Target, an L,D-transpeptidase catalytic domain from Chitinophagaceae: MKKLFFVPFICFITLTSFAPEHMPNGDEKKFPSLLPSVSDESPLVSKWVDSAYSQLKLDSLGLQKNVFFYACKGYQFMLSKNALHKPQLLTICDYSQPSNSKRLYVIDLKEGKVLYNTYVSHGKNSGAIYATSFSNKPESHKSSLGFMITGETYNGKNGYSLHFDGIEPGINDKVRSRDIVMHGSNYVNAQRADEGTSMGRSYGCPAISYNEHKIIIDAIKGGSCFFIYANDKWYASSSRVLNARFDWQLSASLDVTAVNN

Starting nanobody (VHH): QVQLQESGGGLVQAGGSLRLSCTTSGFTVEYAVMSWFRQAPGEEREFVGAILGIFGVTDYADSVKGRFTISRDNAKNTFYLQMNSLKTEDTAVYYCARLGITPSGKVKAVWGQGTQVTVSS

This is the structural model for those sequences.
């Protein structure tokens, strides 16, 4: 009697779709936000955000509109201070998404397109499939949040790497001294994402695939806006940049500071 | 140093047209939020319209919609207001501005010197 062995692999394909334990995305999960939403802003701000979000097709890439709005606020703040040498670029690292989704967005605002949408790790002590805990403290092995400016590159223990400078005192102003950098990793790849494997394995660095790290680092290095977001209550309440209101229709009751400060 | 200078104002008959220019230095108009405001004698400065950064989204005050058009020439780093179908109520000093936001949530502006527009009946 011949007995046939057949291995049913169909079930493991469906199991990889269970990867997110939490769905912290947006309004469907009713996670309350302490931050202003795009609907709370003036019609001018809403029109701007809606037009850019639609043109970039960011909903189809899984980025929530409010996360994009937050990124736009910090981007405009940095522009108003003349802080950006590459004002056409905006990079969003959205840790509100699971690590096995494409949660890094490199946007060319001048060309009006997303250049890269890919995987990115978080710090091993920030969580596993989701990043839920963050720190500015040295040796925490946790990711930092907020707005940063990309700096210079170097070759280190993890290969070709990109420095950041944090612009939010008390939130991310230690990322340079902590050596929090973008670098490549063999741990970050599409196969591990398809298998539902966590990508929370760095010492706090946003690591990307070695297949892409050089081309992405070369695109964004040298003074572009880099934003790391998560649904974190302390960051939401502490960020002066995110809690600012945009009302460009205001007339003359202006706090005019000398531009050269 | 950021500087803005308006030009192109003057006297015009009602129903006529003018084009205002704002020459700028110390920043790149293409990435900025640029706006026109106006101030009639004894009044507060009033929003006229804006163009929003690299996406080029425009918005206008209701009083000027359909008559005024904002544009820019990124190669010349210059910002424009085309004013058509002018009314006597459009008589004001017109200012160009680069807008920003302070951490406290206030609008921060860098203003030009202004240019007079007078619409006669």
């Amino acid at each position: 009697m011949k007995k046939l062995f057949f291995v049913p692999f169909i079930c493991f394909i469906t199991l990889t779709s269970f990867a997110p334990e939490h769905m912290p995305n947006g309004d469907e999960k009713k996670f309350p936000s302490l931050l202003p939403s795009v609907s709370d802003e003036s019609p001018l701000v809403s029109k701007w955000v809606d037009s850019a979000y639609s043109q970039l097709k960011l909903d189809s890439l899984g980025l929530q509109k409010n996360v994009f709005f937050y990124a736009c606020k910090g981007y405009q703040f940095m522009l108003s201070k003349n802080a950006l040498h590459k004002p056409q670029l905006l990079t969003i690292c959205d840790y509100s998404q699971p690590s096995n989704s494409k949660r890094l967005y490199v946007i060319d605002l001048k060309e009006g397109k997303v250049l890269y949408n890919t995987y990115v790790s978080h710090g091993k002590n920030s969580g596993a499939i989701y990043a839920t805990s963050f720190s500015n403290k040295p040796e925490s092995h946790k990711s930092s949040l907020g707005f940063m400016i990309t700096g210079e590159t170097y070759n280190g223990k993890n290969g070709y790497s990109l420095h950041f400078d944090g612009i939010e005192p008390g939130i991310n102003d230690k990322v340079r001294s902590r050596d929090i950098v973008m670098h490549g990793s063999n741990y970050v790849n599409a196969q591990r994402a398809d298998e539902g494997t966590s990508m929370g394995r760095s010492y706090g660095c946003p690591a990307i695939s070695y297949n892409e790290h050089k081309i992405i680092i070369d695109a964004i290095k040298g003074g572009s806006c880099f934003f790391i977001y998560a649904n974190d209550k302390w960051y939401a309440s502490s960020s002066r940049v995110l809690n600012a209101r945009f009302d460009w229709q205001l007339s003359a009751s202006l706090d005019v500071t000398a531009v050269n400060n | 140093q950021v500087q803005l200078q308006e030009s192109g104002g003057g006297l015009v008959q009602a129903g006529g047209s003018l084009r205002l220019s704002c020459t700028t230095s110390g920043f790149t108009v293409e990435y900025a939020v640029m706006s026109w405001f106006r101030q009639a004698p004894g009044e507060e400065r009033e929003f006229v319209g804006a163009i929003l950064g690299i996406f080029g989204v425009t918005d206008y005050a209701d009083s000027v919609k359909g008559r005024f058009t904002i544009s820019r020439d990124n190669a010349k780093n210059t910002f424009y207001l085309q004013m058509n179908s002018l009314k006597t109520e459009d008589t004001a000093v017109y200012y160009c501005a680069r807008l920003g936001i302070t951490p406290s949530g206030k609008v921060k502006a860098v203003w030009g010197q202004g240019t007079q527009v007078t619409v006669s009946s």

The site combined helical target residues, including Leu44, Trp48 and Phe77, with a loop spanning Phe246 to Leu250. The binder's CDR2 lay against target Leu44 and Trp48, CDR3 and two framework phenylalanines met the loop, and Glu30 in CDR1 formed a salt bridge with target Lys110. Numbering is sequential along each chain and follows no antibody scheme.

All structures and binding outcomes here were computed, and none was measured. Each variant was made from and compared with the reference, the best design up to that point.

## Variant 1: L52M

Binder Leu52, in CDR2, rested against target Leu44 and Trp48. Methionine was predicted to improve binding, and this variant became the reference. Met52 kept both contacts and added target Val45 and Gln76, probably because its longer, flexible chain reached further across the helices. Binder Arg98 also gained a hydrogen bond to the backbone of target Leu79.

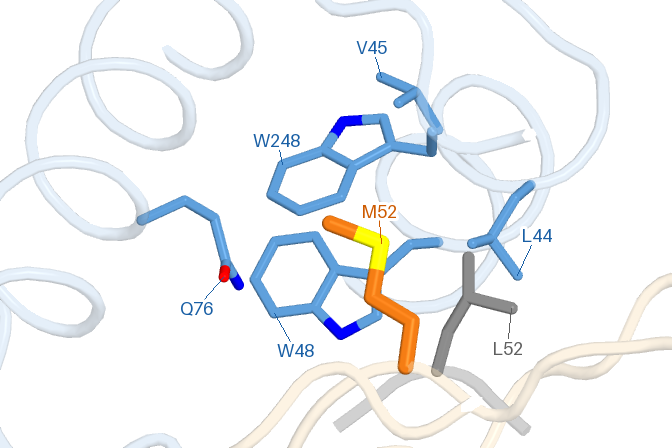
L52M, with the old side chain gray, the new one orange, and target Leu44, Val45, Trp48 and Gln76 blue. Only one of the repeated predictions is pictured each time, with dashes for its possible hydrogen bonds; the text follows the consensus of the predictions, so the two can differ.

## Variant 2: G100V

Gly100, in the binder's CDR3, only grazed target Ser80 and Trp248. The valine variant was expected to be a much weaker binder and was dropped. It could not be placed reliably on the target. The loop may need glycine's small size or backbone freedom here.

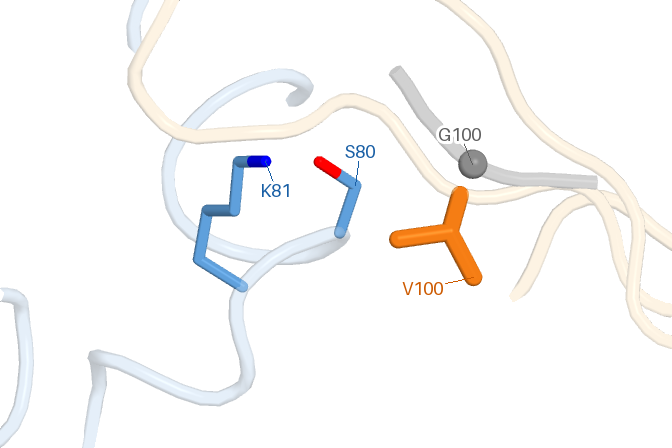
G100V overlaid on the reference pose, beside target Ser80 and Lys81.

## Variant 3: G105Q

Another CDR3 glycine, Gly105, lay at the margin of target Arg245 and Phe246. Glutamine was predicted to impair binding severely, so glycine stayed. No dependable pose emerged, though a polar amide could be costly to bury beside an aromatic ring.

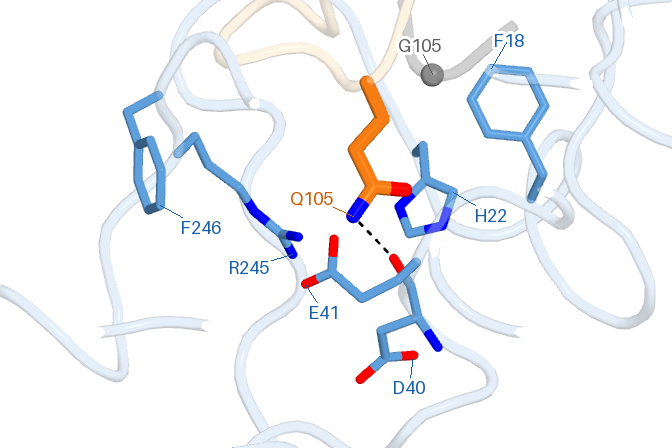
G105Q with target residues including Arg245 and Phe246.

## Variant 4: Y31F

In CDR1, binder Tyr31 sat against target Leu79, Pro87 and Gln88. With phenylalanine, a weaker binder was expected, and the reference stood. The ring kept all three partners, so the contacts did not explain the loss. The hydroxyl may suit this partly polar patch.

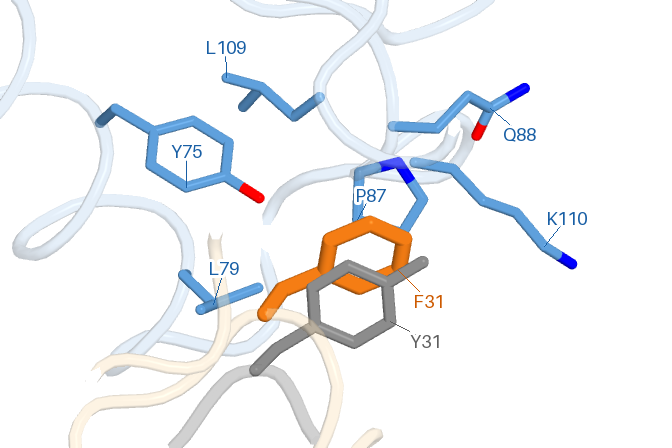
Y31F beside target Leu79, Pro87 and Gln88.

## Variant 5: K106Q

Binder Lys106, in CDR3, had no consistent partner on the target. Its mutation to glutamine was predicted to impair binding greatly and was not kept. The bound position became uncertain, and the contacts offered no explanation. Lysine might support the loop's shape or a useful overall charge.

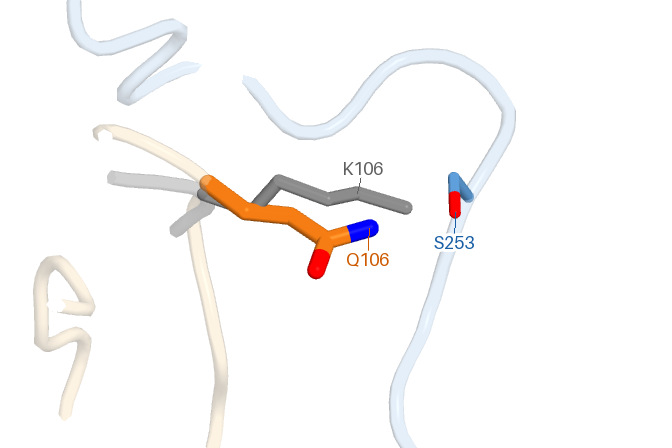
K106Q overlaid on the reference pose, near target Ser253.

## Variant 6: P103D

Pro103, in the binder's CDR3, made only glancing contact with target Lys81. The aspartate variant was expected to be a stronger binder and became the reference, carrying L52M with it. Asp103 formed a salt bridge with that lysine, the likeliest source of the gain. Binder Arg45, Val110 and Trp111 also picked up contacts near the target's C-terminus.

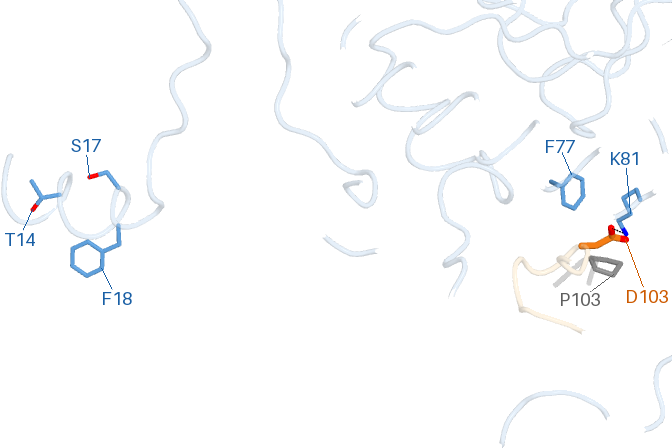
P103D with target residues including Phe77 and Lys81.

## Variant 7: G100T

Binder Gly100 still just brushed target Ser80 and Trp248. Threonine here was predicted to impair binding sharply and was rejected. Like valine, it gave no reliable pose. Both branch at the beta carbon but differ in polarity, which suggested a problem of bulk or backbone geometry.

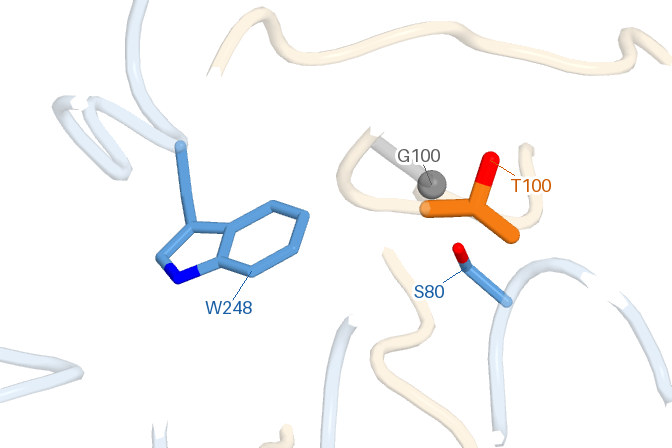
G100T overlaid on the reference pose, beside target Ser80 and Trp248.

## Variant 8: D103Y

Tyrosine replaced binder Asp103, the salt-bridge partner of target Lys81. The result was expected to be a far weaker binder, and aspartate was retained. The complex could not be modelled with confidence. A neutral ring cannot pair charges with lysine, and it may have crowded a spot that accommodated proline and aspartate.

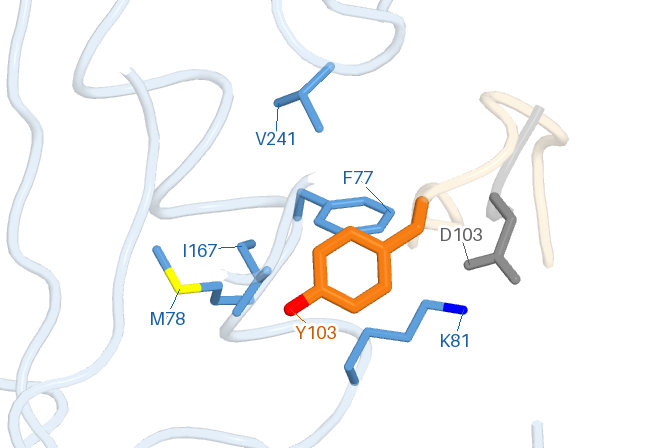
D103Y overlaid on the reference pose, with target Phe77, Met78 and Lys81.

## Variant 9: G105L

In the current reference, binder Gly105 lightly touched target Ala244 and Arg245. Leucine was predicted to improve binding greatly, and G105L joined L52M and P103D in the reference. Leu105 nestled among target Phe77, Arg240, Val241, Ala244 and Phe246. It probably filled a largely nonpolar hollow that glycine left empty and that glutamine, tried before P103D, suited poorly.

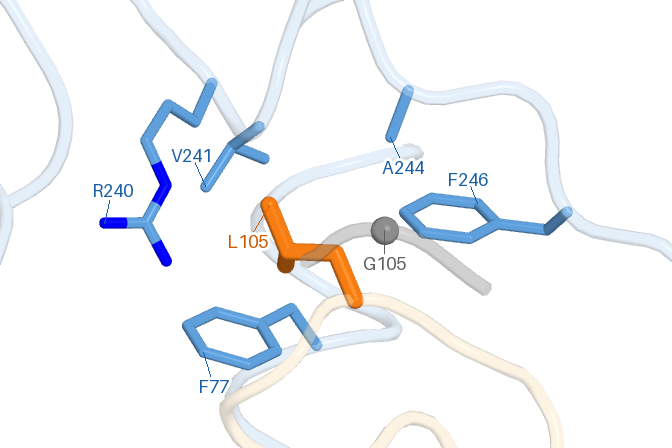
G105L among target Phe77, Arg240, Val241, Ala244 and Phe246.

## Variant 10: I54D

Binder Ile54, in CDR2, leaned on target Leu109 and Lys110. Aspartate left predicted binding essentially unchanged, and the reference was kept. Asp54 only skimmed those residues, and binder Glu30 lost its salt bridge, while binder Phe55 gained contacts with target Leu56 and Gly112. These changes may have offset each other.

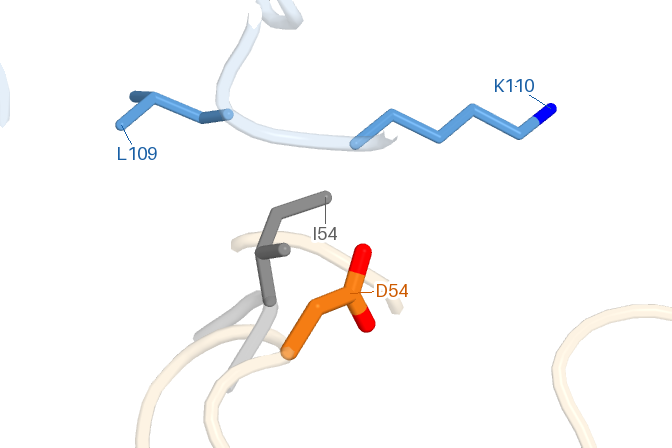
I54D beside target Leu109 and Lys110.

## Variant 11: A109K

Ala109, late in the binder's CDR3, scarcely reached target Leu250. The lysine variant was expected to be a weaker binder and was set aside. Lys109 met target Asp255, but binder Phe37 lost contact with target Gln249, as did binder Val107 and Trp111 with target Leu250. The longer chain seemed to disturb packing along the target loop.

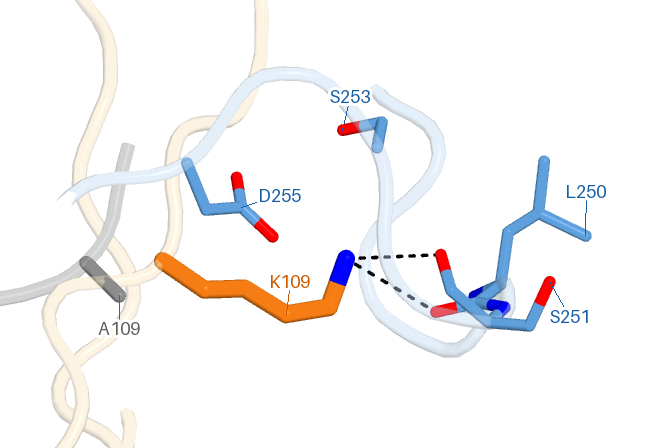
A109K near target Leu250, Ser251, Ser253 and Asp255.

## Variant 12: L105V

This mutation shortened binder Leu105, which contacted target Phe77, Arg240, Val241, Ala244 and Phe246. It was predicted to impair binding heavily, so leucine remained. Val105 kept only target Arg240 and Ala244, the pose shifted, and binder Thr58 lost its backbone hydrogen bond to target Lys47. Although nonpolar, valine was apparently too short to reach the aromatic rings.

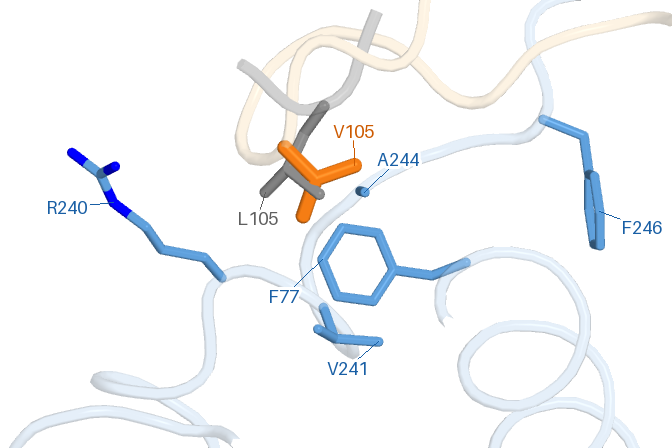
L105V among target Phe77, Arg240, Val241, Ala244 and Phe246.

## Variant 13: V33I

Binder Val33, in CDR1, lay against target Trp248. Isoleucine was expected to make a weaker binder and was not carried forward. Ile33 kept that contact, but binder Phe37, Ala50 and Phe55 parted from target Gln249, Leu44 and Leu109, respectively. The extra carbon may have nudged an already snug interface apart.

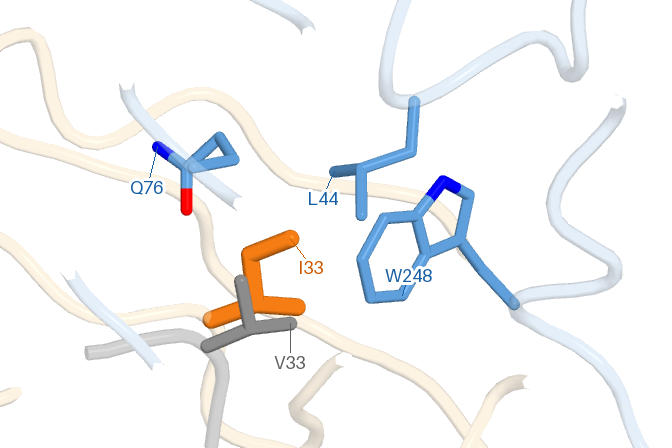
V33I with target Leu44, Gln76 and Trp248.

## Variant 14: A109T

Threonine replaced binder Ala109, which sat at the fringe of target Leu250. A much weaker binder was expected, leaving the reference unchanged. Thr109 made only faint contact with target Asp255. Despite some new contacts elsewhere, binder Ile101 lost its packing against target Gln76 and its backbone hydrogen bond to target Ser80. As with lysine, binder Phe37 separated from target Gln249, suggesting that larger residues here unsettle the surrounding fit.

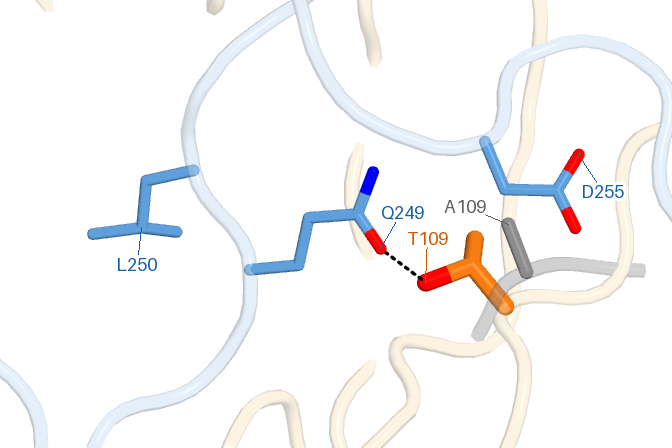
A109T near target Gln249, Leu250 and Asp255.

## Final design and target preferences

The best design was variant 9, which carried L52M, P103D and G105L. Its interface was confidently modelled, and it was expected to be a much stronger binder than the starting nanobody.

Final sequence: QVQLQESGGGLVQAGGSLRLSCTTSGFTVEYAVMSWFRQAPGEEREFVGAIMGIFGVTDYADSVKGRFTISRDNAKNTFYLQMNSLKTEDTAVYYCARLGITDSLKVKAVWGQGTQVTVSS

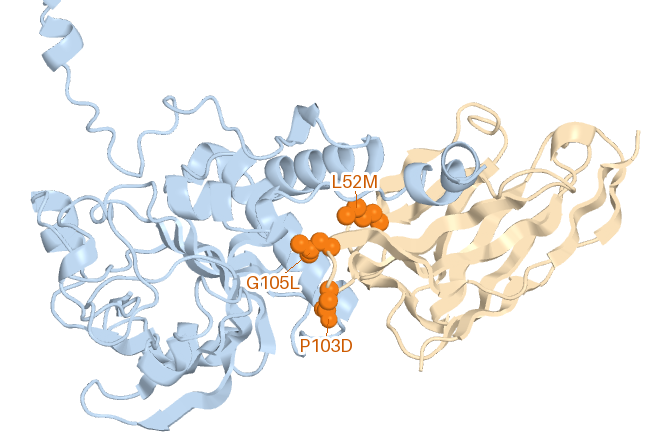
The final complex, with the target pale blue, the binder pale orange, and the side chains from L52M, P103D and G105L as orange spheres.

The predictions favored nonpolar side chains with enough reach: leucine at binder position 105 for target Phe77, Val241 and Phe246, and methionine at 52 for target Leu44, Val45 and Trp48. They also favored aspartate at binder position 103, opposite target Lys81, and the retention of binder Tyr31 and Lys106. Binder Val33, Leu99, Ile101 and Val107 formed a nonpolar cluster around target Trp248, while binder position 54 tolerated either isoleucine or aspartate.

On the binder, the predictions argued against beta-branched replacements for Gly100, added bulk at Val33 or Ala109, tyrosine at 103, and a polar or shorter side chain in place of Leu105.